# Designing a nanobody against mitochondrial ribosomal protein S34

The target is mitochondrial ribosomal protein S34 from *Chloropicon roscoffensis*, possibly a single domain of it: MAAPLKQGVKLFEIVKKLPGLGIGRTVTRVTWPSDSYWRIVDVKPKVDGNSGKIWGYKVWKGEKQTSDHCKVFGSAKKVWTLLPKDAHPEKL

The starting binder is a 116-residue nanobody: QVQLVESGGGLVQPRGSLRLSCAASGFLVEGFFISWYRQAPGKEREMVSTIVVALDIINYSDSVKGRFTISRDNAKNTVYLHMNSLKPEDTAVYYCNAIFRFGRPWGQGTQVTVSS

Predicted structure:
Amino acid sequence: MAAPLKQGVKLFEIVKKLPGLGIGRTVTRVTWPSDSYWRIVDVKPKVDGNSGKIWGYKVWKGEKQTSDHCKVFGSAKKVWTLLPKDAHPEKL
Amino acid sequence: QVQLVESGGGLVQPRGSLRLSCAASGFLVEGFFISWYRQAPGKEREMVSTIVVALDIINYSDSVKGRFTISRDNAKNTVYLHMNSLKPEDTAVYYCNAIFRFGRPWGQGTQVTVSS
């Protein structure tokens, strides 16, 4: 099972459908290794509501990459998916 | 233990239909990104369809768009792939998968064979 997924959605397709534009939620790219994601801190949509700027902080393999939030690059690529709130299966 | 179990495969005539099921245990599908893949002999696994279940954000590969439909039933904790207008090139083992923060469970898949 070595073939990675090559599809996801644009990041704004996710955040525009979430309460509070997804602030506080986590997103990841379909091809990223485990425990690697962005936590969304702020979202500034353009007038059309379908694009804009997103800031968050990045966790890579369980390690927070900065103490401050920064701009999420690549938000327009169709590579993103939403992680569940409390995305650990033993909490079900 | 978290598990995904695929079922509903079989032998079908061209232009026929099948419904595949991806039943989850140990977690609720409603919170997850669920994908269907397929792998034909000698070929790389390819993504067929995806759903962000909580938001009903759905995508299809170009090869199945218009013929396959992904859906869910949260009460049965199951995601479905409705396959219509089947062709011999749809013959493959079909897998479903979910993306967790800490891993990606895989099932054994279900065989779909479209006779020529």

The target site spans a helix (E13, I14, K17), strand residues (R25, Y37, T81, L82) and loops (including Q7 to V9, V30, D35 and P84). Numbering runs sequentially along each chain and follows no antibody scheme. The nanobody's binding loops are CDR1, CDR2 and CDR3.

All structures and effects on binding here are computed predictions, not measurements. Each mutant is made from the baseline, the best design so far, and compared with it. The first baseline is the starting binder, which has no reliable pose, or placement on the target.

## 1. F33D + F102T

If we introduce F33D + F102T, we see looser predicted binding. The binder loses aromatic rings from CDR1 and CDR3, gaining an acid and a small polar side chain. Less nonpolar surface may be a disadvantage, but neither design has a pose firm enough to test that idea.

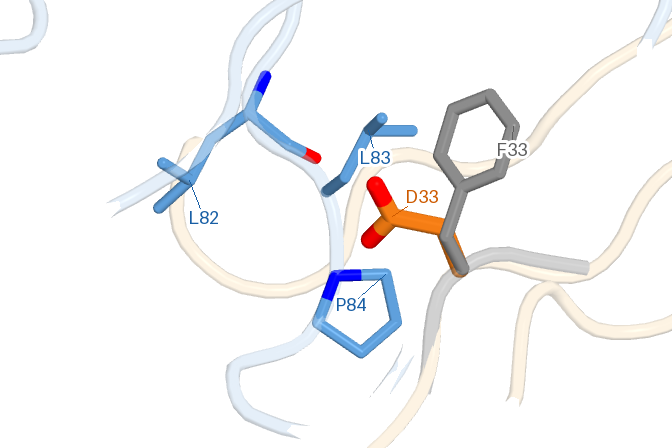
F33D near target L82, L83 and P84, with the old binder laid onto the new pose; the old side chain is gray, the new one orange and target residues blue. Dashes in these pictures mark polar contacts in a single prediction; the text follows the consensus of the predictions, so the two can differ.

## 2. R101G + R104F

With R101G + R104F, the binder is predicted to underperform the baseline. CDR3 gives up two positive charges for a flexible glycine and an aromatic ring. Arginine can form salt bridges and hydrogen bonds, though the uncertain placement leaves us no lost partner to identify.

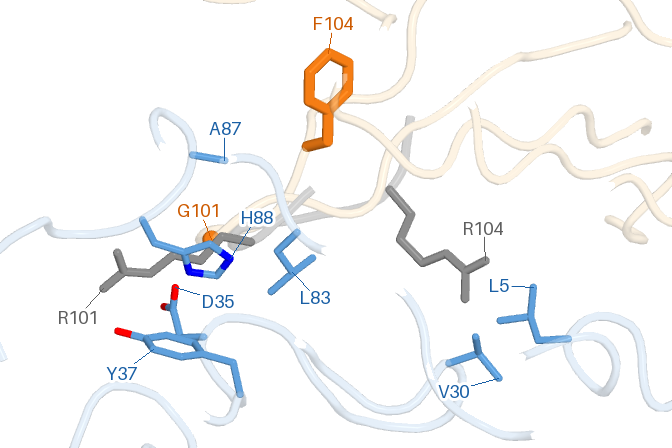
R101G + R104F, with target V30, D35, Y37 and H88.

## 3. N59V + F102M

Relative to the baseline, N59V + F102M weakens the modelled association. Valine removes a hydrogen-bonding amide from CDR2, while methionine replaces a rigid CDR3 ring with a flexible chain. Without a settled pose, we cannot say which matters.

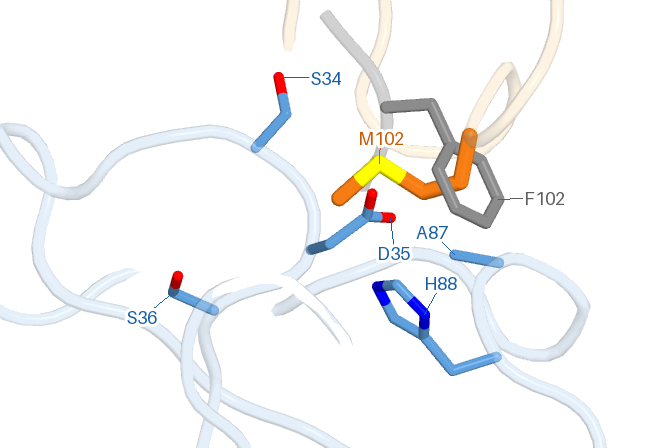
F102M, with target S34, D35, S36 and H88.

## 4. G31L + F32L

If we make G31L + F32L, the prediction is looser binding. Neighbouring CDR1 positions both become leucine, one gaining bulk and losing backbone freedom, the other losing its ring. No dependable interface emerges to explain the result.

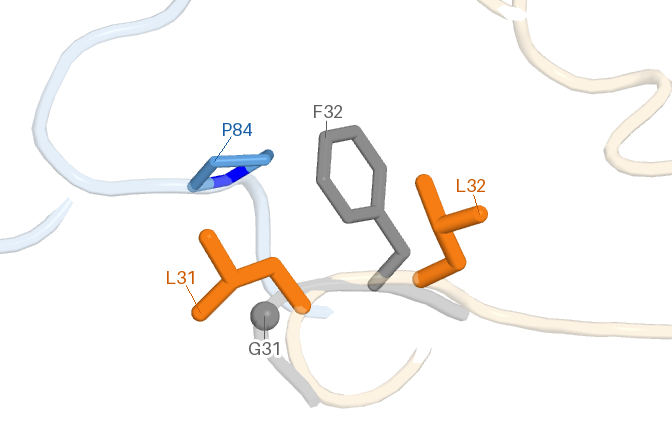
G31L + F32L beside target P84.

## 5. R101G + F102G

Carrying R101G + F102G, the binder is predicted to perform much like the baseline. Two large CDR3 side chains disappear at little apparent cost. Both designs lack a clear pose, however, so this says little about their value in a formed interface. The baseline stays unchanged.

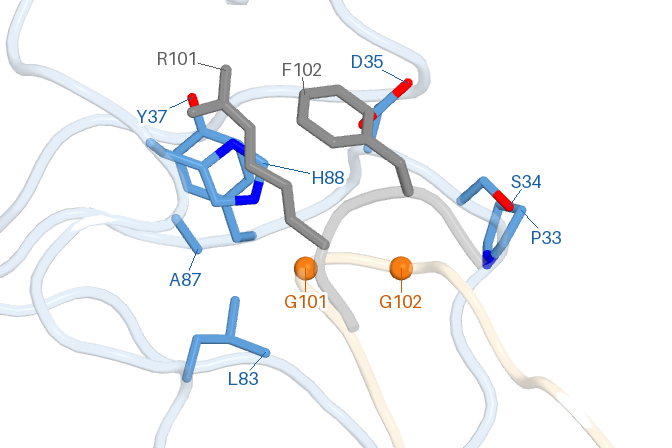
R101G + F102G, with target S34, D35, Y37 and H88.

## 6. F33G + V52D

Compared with the baseline, F33G + V52D weakens the predicted association. CDR1 loses a ring, and a small hydrophobic CDR2 residue becomes an acid. Burying a carboxylate without a partner is generally costly, but the placement is too uncertain to show whether that happens here.

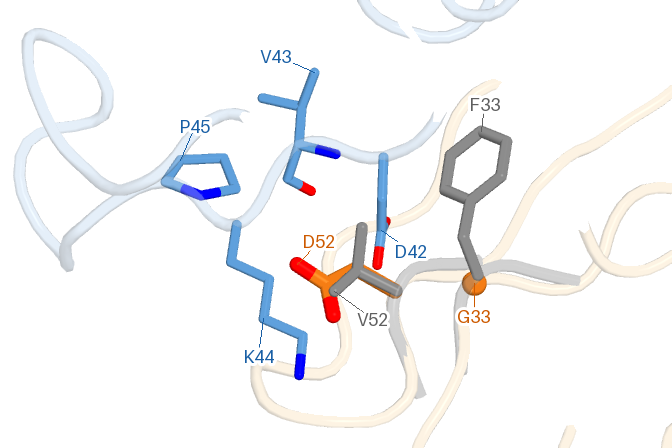
F33G + V52D near target D42 to P45, with the old binder laid onto the new pose.

## 7. F33L + I57K

If we introduce F33L + I57K, computed binding loosens. Leucine keeps binder position 33 hydrophobic, while lysine puts a charge in place of a nonpolar CDR2 side chain. Either could be responsible, and there are no trustworthy contacts to separate them.

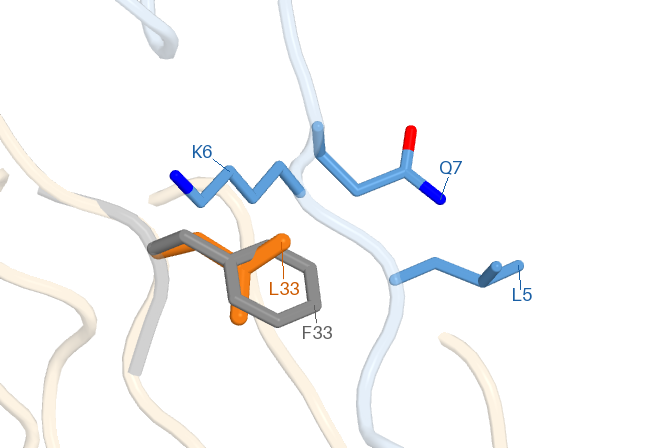
F33L near target L5, K6 and Q7, with the old binder superimposed on the new pose.

## 8. F33R + I99R

With F33R + I99R, the binder falls below the baseline in the prediction. Hydrophobic residues in CDR1 and CDR3 become long, positively charged ones, which are harder to remove from water. That may contribute, although the pose remains unresolved.

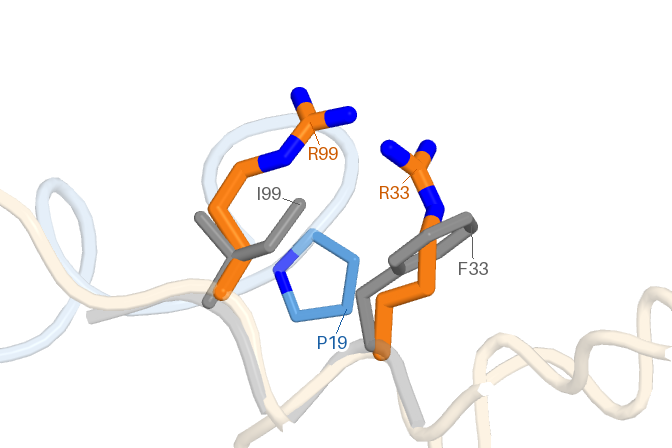
F33R + I99R near target P19, with the old binder laid onto the new pose.

## 9. V52F + R101E

Relative to the baseline, V52F + R101E weakens the computed association. The pair enlarges a CDR2 side chain and reverses a CDR3 charge. With no credible interface, we cannot distinguish a problem of size from one of charge.

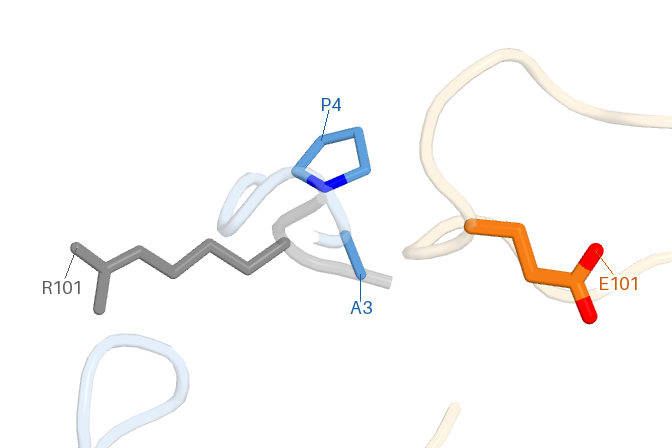
R101E near target A3 and P4, with the old binder overlaid on the new pose.

## 10. I99Y + F102Y

If we make I99Y + F102Y, we see looser modelled binding. CDR3 gains two tyrosines, one replacing a branched chain and the other simply adding a hydroxyl to a ring. Tyrosine is common in antibody interfaces, yet these two yield no definite placement.

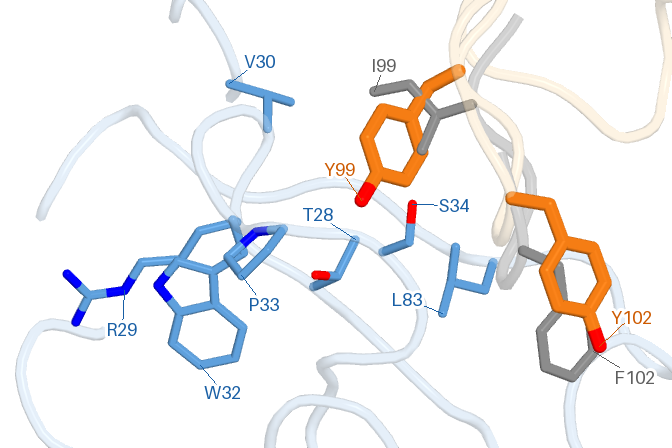
I99Y + F102Y, with target R29, V30, W32 and S34.

## 11. G26L + G31F

Carrying G26L + G31F, the binder is expected to underperform the baseline. Two CDR1 glycines become bulky and hydrophobic. Glycine permits backbone angles that other residues disfavor, so loop strain is conceivable, but no reliable contacts explain the loss.

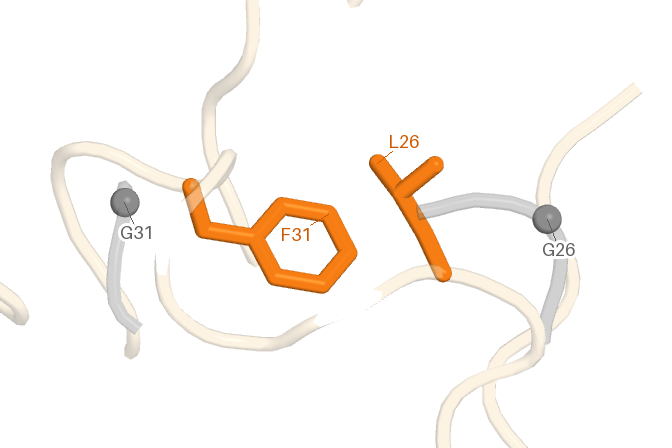
G26L + G31F, with the old binder laid onto the new pose and no target residue close enough to draw.

## 12. F33Y + R101G

Against the baseline, F33Y + R101G weakens the predicted association. The CDR1 ring gains a hydroxyl, CDR3 loses an arginine, and the pose stays uncertain. Every replacement of binder F33 so far accompanies a loss, which suggests a preference for phenylalanine, though each comes with a second mutation.

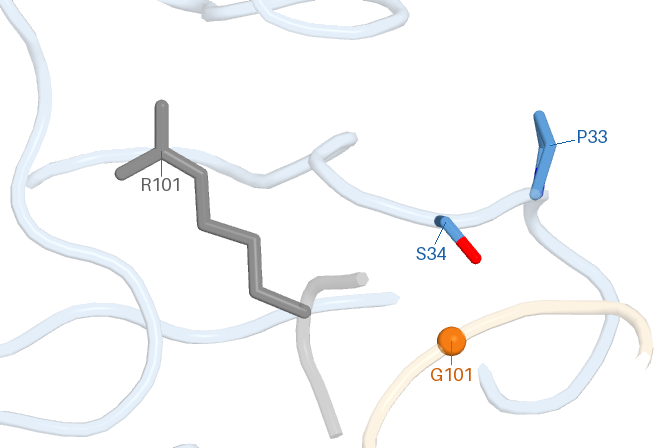
R101G near target P33 and S34, with the old binder superimposed on the new pose.

## 13. G31L + I57W

If we introduce G31L + I57W, predicted binding is looser. CDR1 and CDR2 both gain hydrophobic bulk without settling onto the target. Extra nonpolar surface generally helps only where it meets a complementary shape.

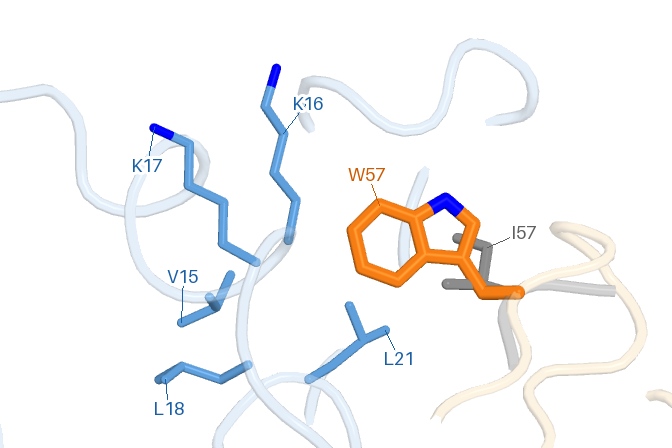
I57W near target K16, K17, L18 and L21, with the old binder laid onto the new pose.

## 14. I57H + R104W

With I57H + R104W, the binder is predicted to trail the baseline. Histidine makes a CDR2 position more polar, while tryptophan replaces a CDR3 charge with a large ring system. Again, no contacts are secure enough to supply a reason.

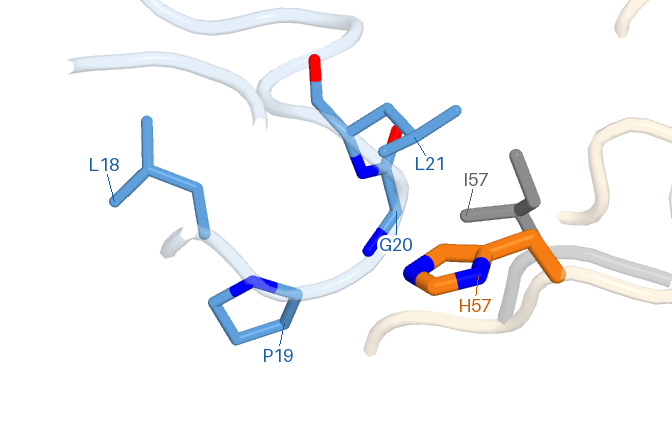
I57H near target L18 to L21, with the old binder overlaid on the new pose.

## 15. L55Y + R101N

Relative to the baseline, L55Y + R101N weakens the modelled association. An aliphatic CDR2 residue becomes aromatic, and a CDR3 arginine becomes a shorter, neutral amide. The placement remains doubtful and the cause unknown. The starting binder is still the baseline.

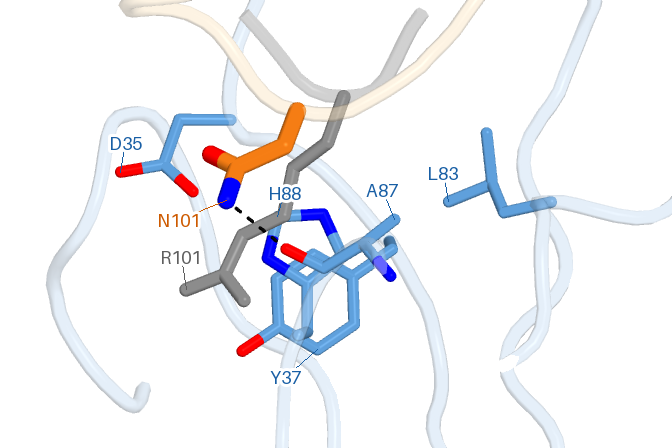
R101N, with target D35, Y37, L83 and H88.

## 16. G31Y + V52L

If we introduce G31Y + V52L, we see much tighter predicted binding. The binder now has a pose we can interpret. In CDR1, Y31 rests against target P84, where glycine had no side chain to offer. Aromatic faces pair well with proline rings, so this contact may help position the loop.

In CDR2, L52 only grazes target I14 and T81. Leucine reaches farther than valine while staying nonpolar, and may fit better than the aspartate or phenylalanine tried earlier. Still, these modest contacts do not fully explain so large a gain. A ring at binder position 31 is no guarantee either, since G26L + G31F fares worse. The credit belongs to the pair, and both mutations enter the new baseline.

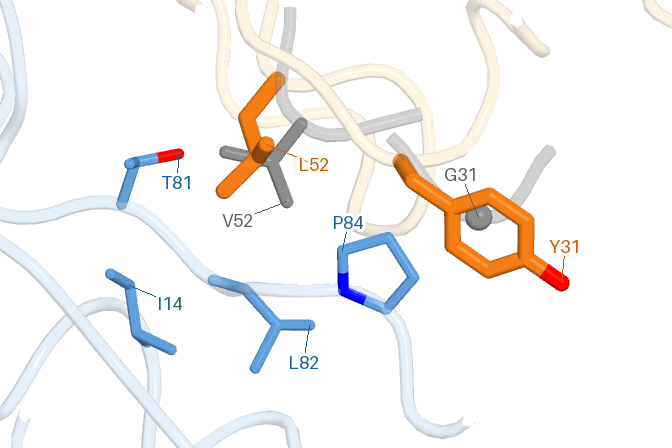
G31Y + V52L, with target I14, T81, L82 and P84.

## 17. L55I + I57L

With L55I + I57L, the binder is predicted to underperform the baseline. Beforehand, CDR2 residues L55 and I57 both lie against I14 and K17 on the target helix. Afterwards the pose shifts: binder I55 keeps those partners and adds target L18, while binder L57 keeps K17 but exchanges I14 for target V9 and E13.

Leucine and isoleucine are isomers, so the difference is one of shape, with isoleucine branching closer to the backbone. The swapped shapes may fit the helix less well, although the contacts do not identify which mutation is responsible. The baseline stays as it is.

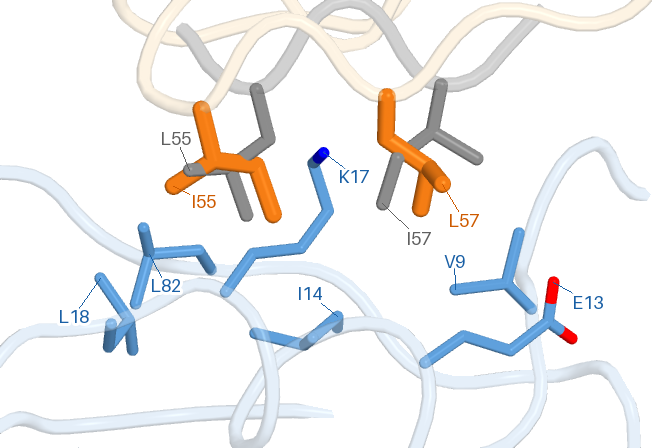
L55I + I57L, with target V9, E13, I14, K17 and L18.

## 18. F33E + L55I

Relative to the baseline, F33E + L55I greatly weakens the predicted association. In the baseline, binder F33 sits against target G8, V9 and T81, and binder L55 against target I14 and K17. The mutant no longer has a dependable pose at all.

Glutamate would bring a negative charge to an uncharged patch while removing the ring that covers it. That is a plausible cause, consistent with the other F33 replacements. However, L55I also appears in the previous, weaker mutant and may share the blame. Neither mutation is kept.

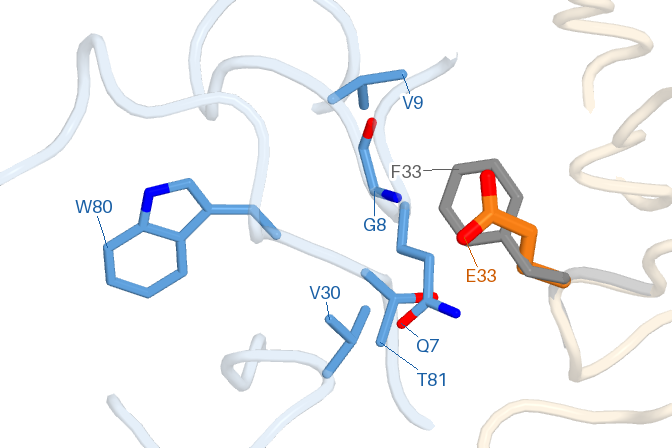
F33E near target G8, V9, V30 and T81, with the mutant laid onto the earlier design's pose.

## 19. A54E + I57L

If we introduce A54E + I57L, we see tighter predicted binding. In CDR2, A54 has no consistent target contact, whereas E54 forms a salt bridge with target R25. Binder L57 retains the contacts of I57 with target I14 and K17 and adds V9. A longer, acidic side chain thus finds an opposite charge, while leucine extends the hydrophobic packing.

The pose shifts too. Binder F32 gains contact with target P84 as binder Y31 loses it. Binder F33 leaves target G8 and V9 and meets V30, and binder L52 now presses against target L82.

The salt bridge is an attractive explanation, especially as I57L gives no gain when paired with L55I, but neither mutation is tested alone and the rearrangement may contribute. Both are carried forward.

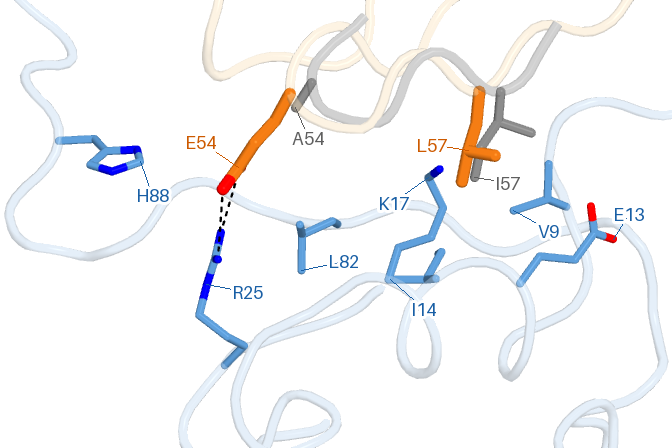
A54E + I57L, with target V9, I14, K17, R25 and L82.

## The final design

The best design is mutant 19, carrying G31Y + V52L + A54E + I57L: QVQLVESGGGLVQPRGSLRLSCAASGFLVEYFFISWYRQAPGKEREMVSTILVELDLINYSDSVKGRFTISRDNAKNTVYLHMNSLKPEDTAVYYCNAIFRFGRPWGQGTQVTVSS

It is predicted to bind far better than the starting binder, with moderate confidence in the modelled interface.

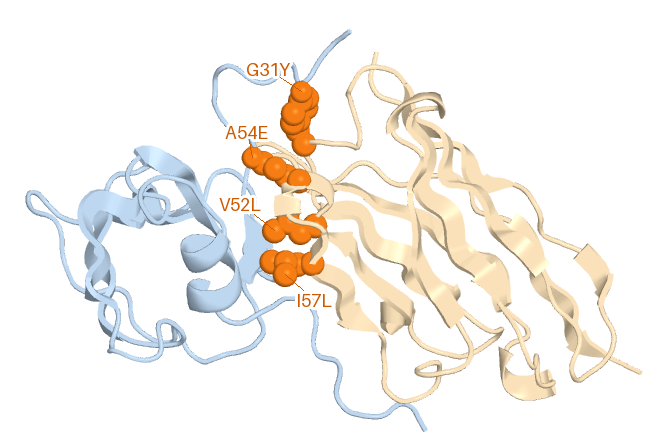
The whole final complex, with the target pale blue, the binder pale orange and the side chains that differ from the start as orange spheres.

## What this target wants from a binder

The predictions favor an aliphatic CDR2 surface against the target helix and its neighbours. Binder L52, L55 and L57 all meet target I14, and together they also cover V9, K17, L18 and L82. Beside them, an acid at binder position 54 pairs with target R25, and binder N59 hydrogen-bonds to the backbone of target G8.

In CDR1, they favor aromatic rings: Y31 against target H88, F32 against target P84 and E90, and F33 against target V30 and T81.

CDR3 keeps its original mix of hydrophobic residues and arginines. Binder I99, F100 and F102 lie against target V30, E90 and D35, respectively. Binder R101 forms a salt bridge with target D35 and a hydrogen bond with target Y37, while binder R104 hydrogen-bonds to the backbone of target V30. In the binder framework, Y37 and M47 engage target Q7, and K65 lies near target K6, a possible repulsion that remains untested.

What to avoid is less certain, because all mutations come in pairs and many lack a clear pose. The predictions argue against replacing binder F33, particularly with a charge, against changing binder L55, and against putting polar or bulky aromatic residues at binder positions 52 and 57. They favor hydrophobic side chains shaped to the target's nonpolar patches, with charges placed where an opposite charge is within reach.